Designing a nanobody against an archaeal aminotransferase

Our target was a pyridoxal phosphate-dependent enzyme of the aminotransferase class III fold, or possibly one domain of it, from a Candidatus Poseidoniales archaeon. The site was mostly helical, with a short stretch of loop, and mixed hydrophobic side chains with charged ones.

Target sequence: MTTNPRALETAVAVLGQITPELRTNIRERGNELVEKLTALAEKMPEIILKVQGTGLLCSAELDPETHQVVGFGQVEELCRTMGLGIIHGGKNALRFTPHFGITSEEIDLIIEIVERALIFHANDNS

Starting nanobody: QVQLVESGGGLVQVGGSLRLSCVVSGSISSNSIMGWYRQAPGKRREMVADIRYKGSALYAGSVKGRFTISRDNAKKTSYLQMNNVKPEDTGVYYCRLFGLPSYWGQGTQVTVSS

Every structure and outcome here was computed, with each verdict resting on a predicted interface and none on an experiment. Residues were numbered sequentially along each chain, without an antibody numbering scheme. In each trial, a script made substitutions in the best binder so far, the parent sequence.

1. We began with N31Y+P101I. The binder's Asn31, in CDR1, lay against target Thr81, while Pro101, in CDR3, grazed target Leu109. Our model estimated that the pair greatly diminished binding, and we kept the starting design. No reliable pose emerged, so neither substitution could be singled out.

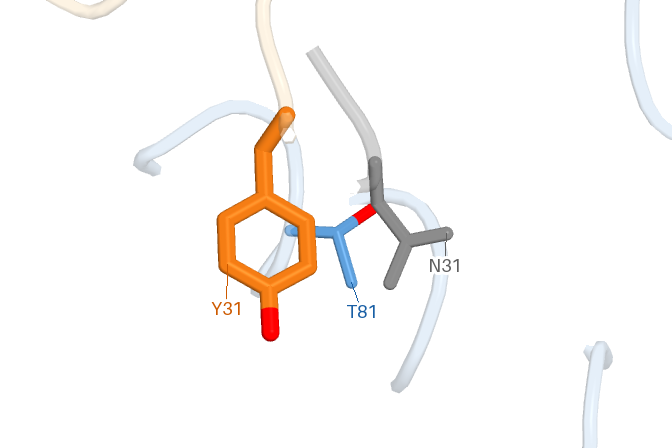
N31Y beside target Thr81, with the old side chain gray, the new one orange and target residues blue. Each close-up shows one of several predicted models, with close polar atoms joined by dashes; the discussion ignores those that don't recur across predictions.

2. Next came D50I+R96W. The binder's Asp50, in CDR2, formed a salt bridge with target Arg116, and Arg96, in CDR3, formed one with target Glu112. For predicted binding, the pair was very harmful, and we dropped it. The binder could not be placed with confidence, plausibly because hydrophobic side chains left those target charges without partners.

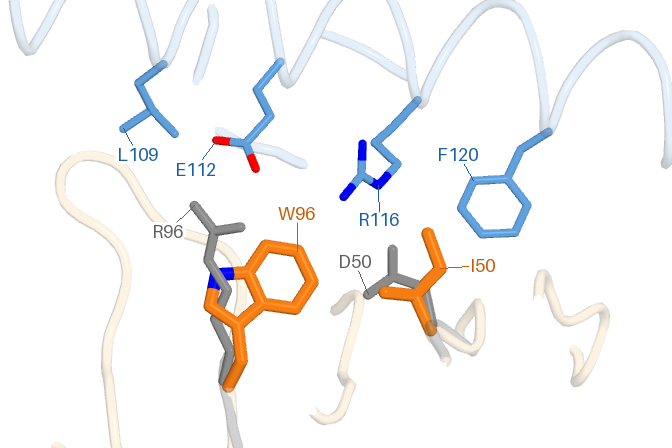
D50I+R96W laid onto the earlier pose, with target Leu109, Glu112, Arg116 and Phe120.

3. R52Q+S56F changed CDR2, where Arg52 rested on target Phe120 and paired with target Asp124, and Ser56 only brushed both. Predicted binding held about steady, so the parent sequence stayed. Gln52 kept the Phe120 contact without the salt bridge, and Phe56 met target Phe120 and Asn123. The added packing may have offset the lost charge pair.

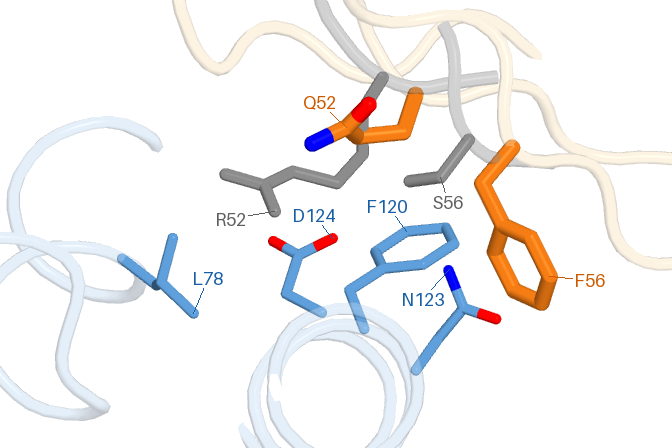
R52Q+S56F with target Leu78, Phe120, Asn123 and Asp124.

4. N31F returned to the CDR1 asparagine that lay against target Thr81. Our model estimated that it boosted binding greatly, and it entered the parent sequence. Phe31 itself made no consistent target contact, but binder Ser30 now hydrogen-bonded to the backbone of Thr81, and binder Ser32 both touched and hydrogen-bonded to that threonine. The benefit seemed indirect, perhaps through a change in how the loop sat.

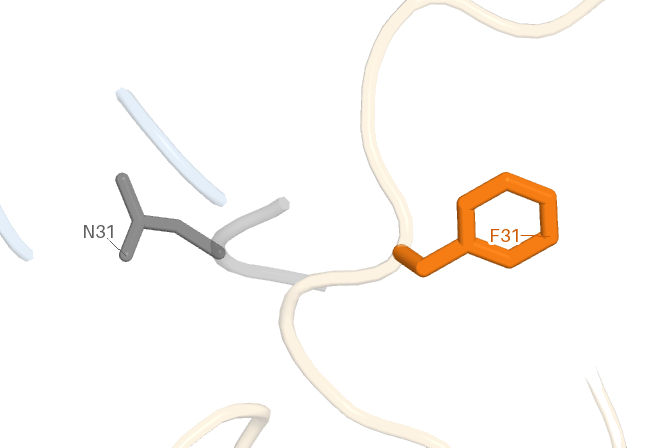
N31F, with the old binder laid onto the new pose and no target residue near enough to draw.

5. R52M+L100F replaced the arginine that met target Phe120 and Asp124, along with a CDR3 leucine. That leucine shared a backbone hydrogen bond with target Met82 and nestled against target Gly83, Leu84 and Leu109. For predicted binding, the pair was harmful, and we set it aside. Met52 kept Phe120 but lost the salt bridge. Phe100 kept the backbone bond, left Leu84 and reached target Glu106 and Ile113. Since glutamine had been tolerated at 52, the bulkier ring was the likelier cause, though it was not tested alone.

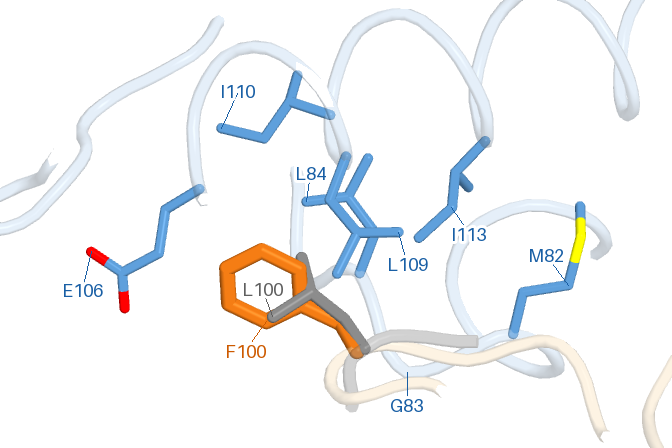
L100F among target Met82, Gly83, Leu84, Glu106, Leu109 and Ile113.

6. We then tried I33Y+D50S. The binder's Ile33, in CDR1, touched target Met82 and Phe120, while its Asp50 paired with target Arg116 and also touched Phe120. Predicted binding was far lower, and the parent sequence stood. With no trustworthy pose, we could only suspect crowding by the tyrosine, loss of the salt bridge, or both.

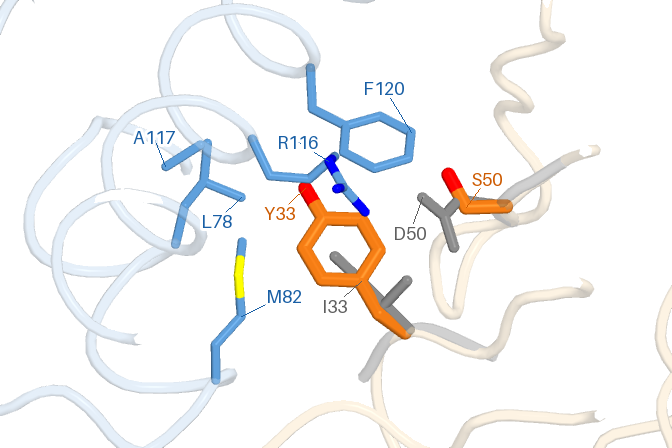
I33Y+D50S laid onto the earlier pose, with target Leu78, Met82, Arg116 and Phe120.

7. I33V+R52I altered the isoleucine on target Met82 and Phe120, and the arginine on target Phe120 and Asp124. Our model estimated that binding hardly changed, so neither was kept. Val33 retained both contacts, and Ile52 still lay on Phe120. A smaller aliphatic residue apparently sufficed at 33, and the salt bridge from 52 again looked dispensable.

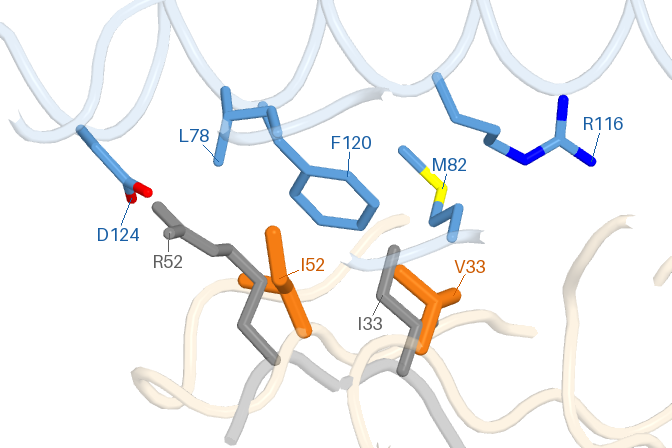
I33V+R52I with target Met82, Arg116, Phe120 and Asp124.

8. R52D+L58Y reversed the charge facing target Asp124 and replaced a CDR2 leucine that touched target Ile119, Phe120 and Asn123. For modelled binding, this was very harmful, and we discarded it. Tyr58 kept Ile119 and Phe120, but Asp52 sat close to the negative Asp124. Although binder Lys54 gained a salt bridge to Asp124, the CDR1 serines lost their hold on target Thr81. Charge repulsion was a reasonable explanation, with the larger tyrosine possibly contributing.

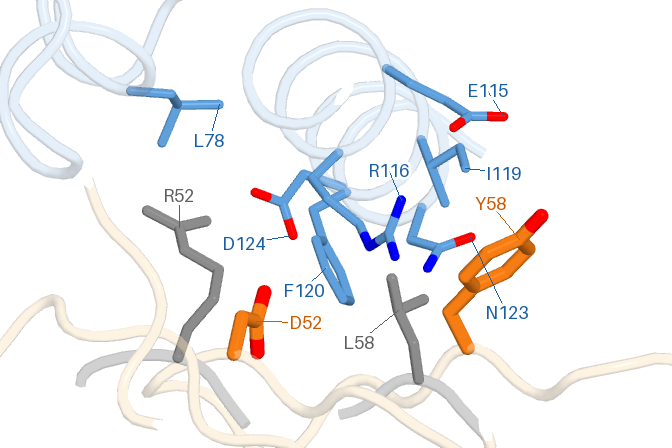
R52D+L58Y with target Ile119, Phe120, Asn123 and Asp124.

9. In R52S+G99S, serines replaced the arginine on target Phe120 and Asp124 and a CDR3 glycine that skimmed target Met82, Leu109 and Ile113. Predicted binding was higher, and both joined the parent sequence. Ser52 touched Phe120 and hydrogen-bonded to Asp124, while Ser99 bonded to the backbone of Met82. Binder Phe31 gained contacts with target Gly73, Glu77 and Leu78 as the CDR1 serines released target Thr81. Small hydroxyl groups seemed to suit these polar partners, though the credit could not be divided.

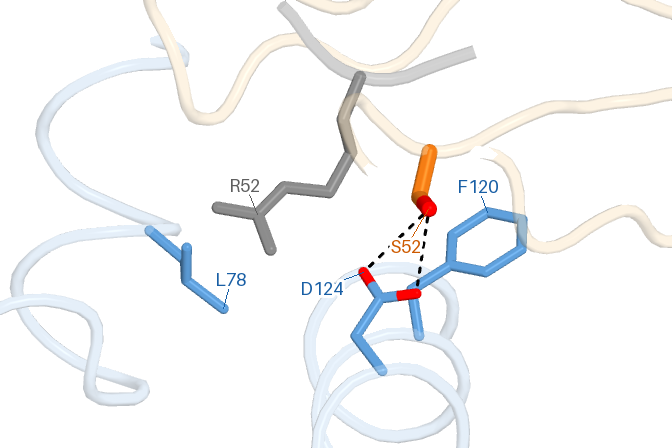
R52S with target Leu78, Phe120 and Asp124.

10. F31P+F98L removed two aromatic rings. The binder's Phe31 lay on target Gly73, Glu77, Leu78 and Thr81, while Phe98, in CDR3, by now leaned only on target Arg116. Our model estimated that the pair boosted binding, and we carried both forward. Pro31 had no lasting contact, but binder Ser32 regained its hydrogen bond to Thr81. Leu98 reached target Met82, Glu112, Ile113 and Arg116. Leucine may have fitted this surface better, or proline may have steadied CDR1.

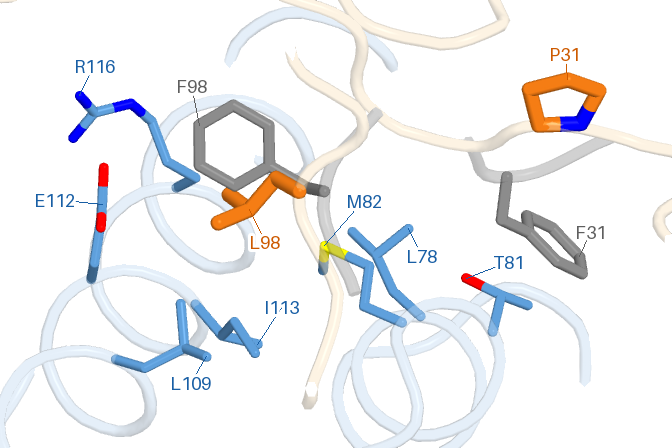
F31P+F98L with target Thr81, Met82, Glu112, Ile113 and Arg116.

11. L58T+S102N followed. The binder's Leu58 touched target Ile119 and Phe120, and Ser102, in CDR3, just reached target Leu109. For predicted binding, the pair was inconsequential, and it was not adopted. Thr58 kept Phe120 and exchanged Ile119 for a hydrogen bond to target Arg116. Asn102 settled against Leu109, while binder Ser32 lost its bond to target Thr81. Gains and losses probably balanced.

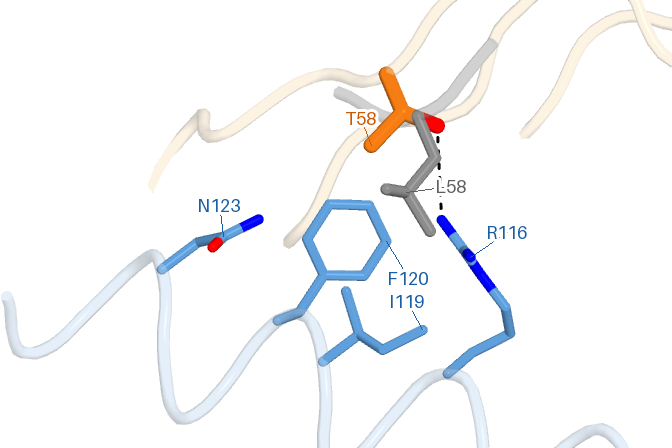
L58T with target Arg116, Ile119, Phe120 and Asn123.

12. S56V changed a CDR2 serine that now both touched target Phe120 and hydrogen-bonded to target Asp124. Predicted binding was lower, so serine stayed. Val56 preserved the packing but had no hydroxyl for Asp124, which likely explained the loss. When phenylalanine had been tolerated here, Ser56 had not yet formed that bond.

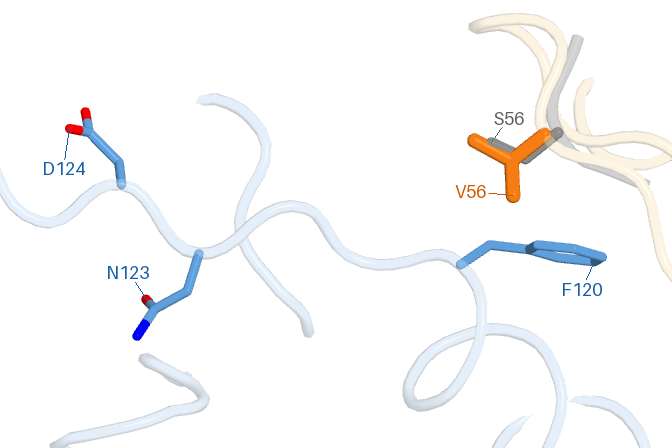
S56V with target Phe120, Asn123 and Asp124.

13. S102I revisited the CDR3 serine at the fringe of target Leu109. Our model estimated no real change in binding, and the parent sequence remained. Ile102 rested on Leu109, and binder Leu100 picked up target Gly83. However, binder Asp50 came near target Glu112, and binder Arg96 near target Arg116. Those like charges may have cancelled the gain, or position 102 may simply have mattered little.

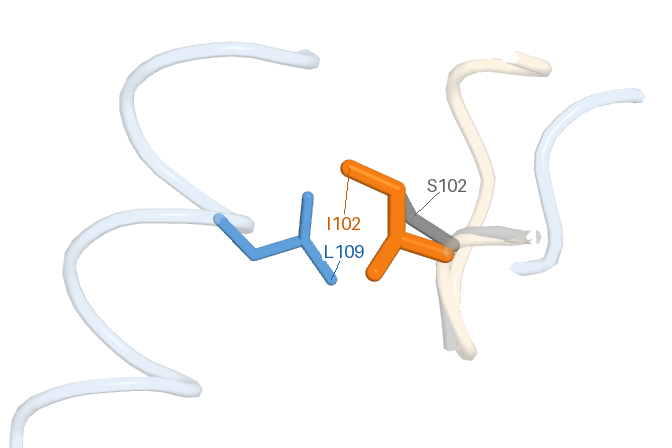
S102I beside target Leu109.

14. Then came S32A+L98Y. The binder's Ser32 hydrogen-bonded to target Thr81, and its Leu98 touched target Met82, Glu112, Ile113 and Arg116. For computed binding, the pair made little difference, and we kept neither. Ala32 made only glancing contact, and the binder's framework Tyr37 lost a hydrogen bond to Glu112. Tyr98 met only Arg116, but added a hydrogen bond to it that perhaps compensated.

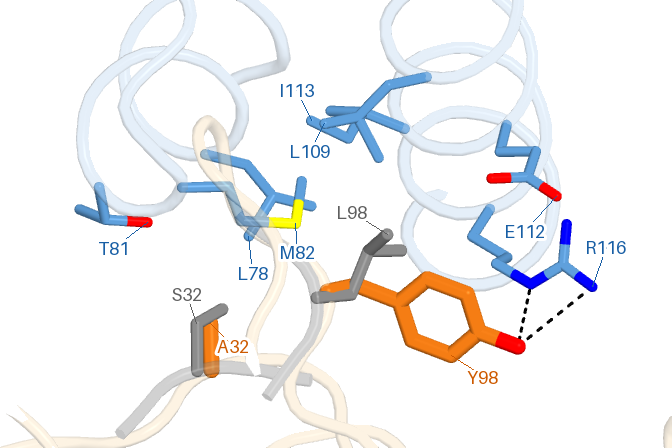
S32A+L98Y with target Thr81, Met82, Glu112, Ile113 and Arg116.

15. M34L+L98F changed that same leucine, spread across target Met82, Glu112, Ile113 and Arg116, and a CDR1 methionine with no consistent target contact. Predicted binding was lower, leaving the parent sequence in place. Leu34 stayed off the target, and the hydrogen bond to target Thr81 passed from binder Ser32 to the backbone of binder Pro31. Phe98 lost Met82 and Ile113 and lacked tyrosine's hydroxyl to compensate. That was a plausible cause, though an indirect effect of Leu34 remained possible.

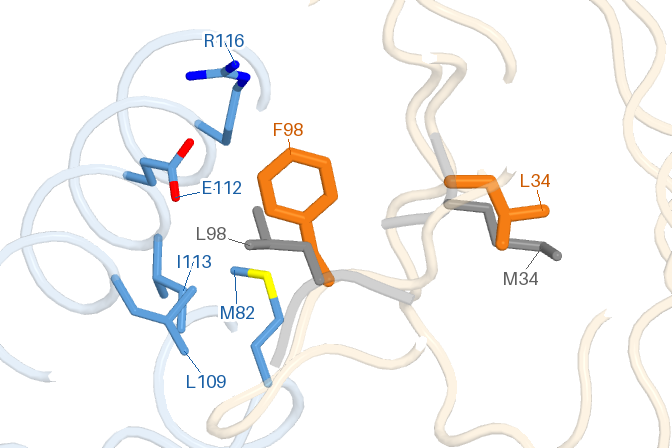
M34L+L98F with target Met82, Glu112, Ile113 and Arg116.

16. In K54H+S99K, the outgoing CDR2 lysine lay against target Asp124, and the outgoing CDR3 serine against target Met82. Our model estimated that the pair sharply diminished binding, and we rejected it. There was no dependable pose to inspect. A long, charged lysine may not have fitted where glycine and serine had, but His54 could not be excluded.

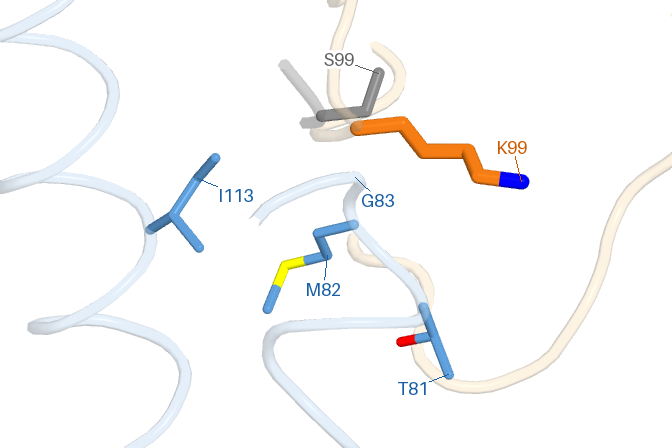
S99K laid onto the earlier pose, with target Thr81, Met82, Gly83 and Ile113.

17. S56G+R96Y replaced the serine that touched target Phe120 and bonded to target Asp124, and the arginine paired with target Glu112. For predicted binding, this was very harmful, and neither was retained. Gly56 scarcely reached its former partners, and Tyr96 found no stable contact. Losing a hydrogen bond and a salt bridge together probably accounted for the fall.

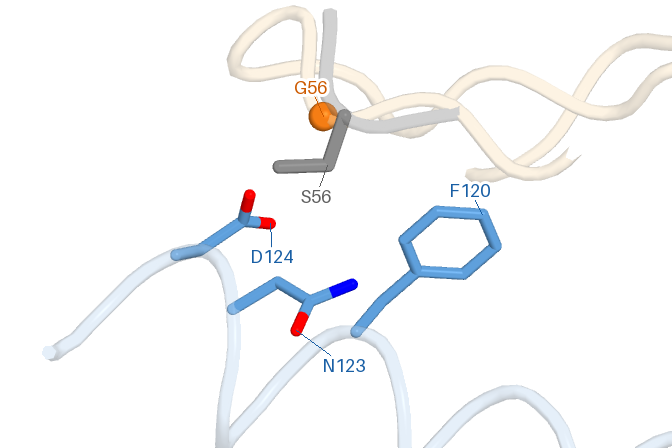
S56G with target Phe120, Asn123 and Asp124.

The best design overall came from trial 10. It differed from the start by N31P+R52S+F98L+G99S, had a confidently modelled interface, and was predicted to bind far better.

Final nanobody: QVQLVESGGGLVQVGGSLRLSCVVSGSISSPSIMGWYRQAPGKRREMVADISYKGSALYAGSVKGRFTISRDNAKKTSYLQMNNVKPEDTGVYYCRLLSLPSYWGQGTQVTVSS

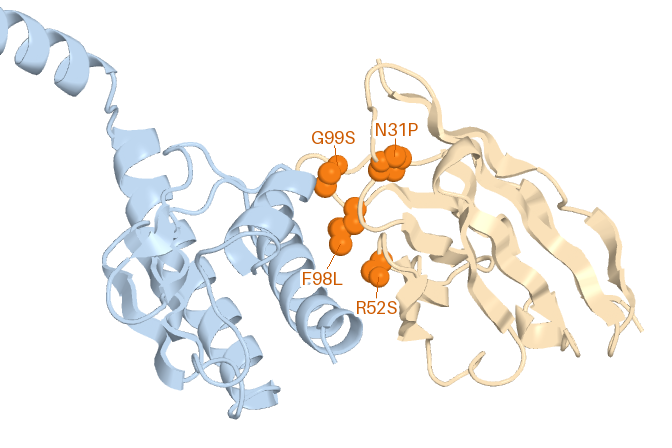
The whole final complex, with the target pale blue, the binder pale orange and side chains that differ from the start as orange spheres.

So what did this target want? The predictions favored aliphatic side chains on its hydrophobic surface: binder Ile33 or Val33 on target Met82 and Phe120, binder Leu98 on target Met82 and Ile113, and binder Leu100 on target Leu109, with its backbone bonded to Met82. They favored complementary charges, with binder Asp50 facing target Arg116 and binder Arg96 facing target Glu112. They also favored serines, at binder positions 52 and 56 to hydrogen-bond with target Asp124, and at 99 beside target Met82. Phenylalanine or proline served at binder position 31, perhaps by shaping CDR1, while 58 and 102 allowed some variation.

The predictions argued against giving up the binder's Ser56 hydroxyl once it engaged the target. On the less certain evidence of paired substitutions, they also disfavored removing the charges at binder positions 50 and 96, an acid at 52, large side chains at 33 or 99, and phenylalanine in place of leucine at 98 or 100.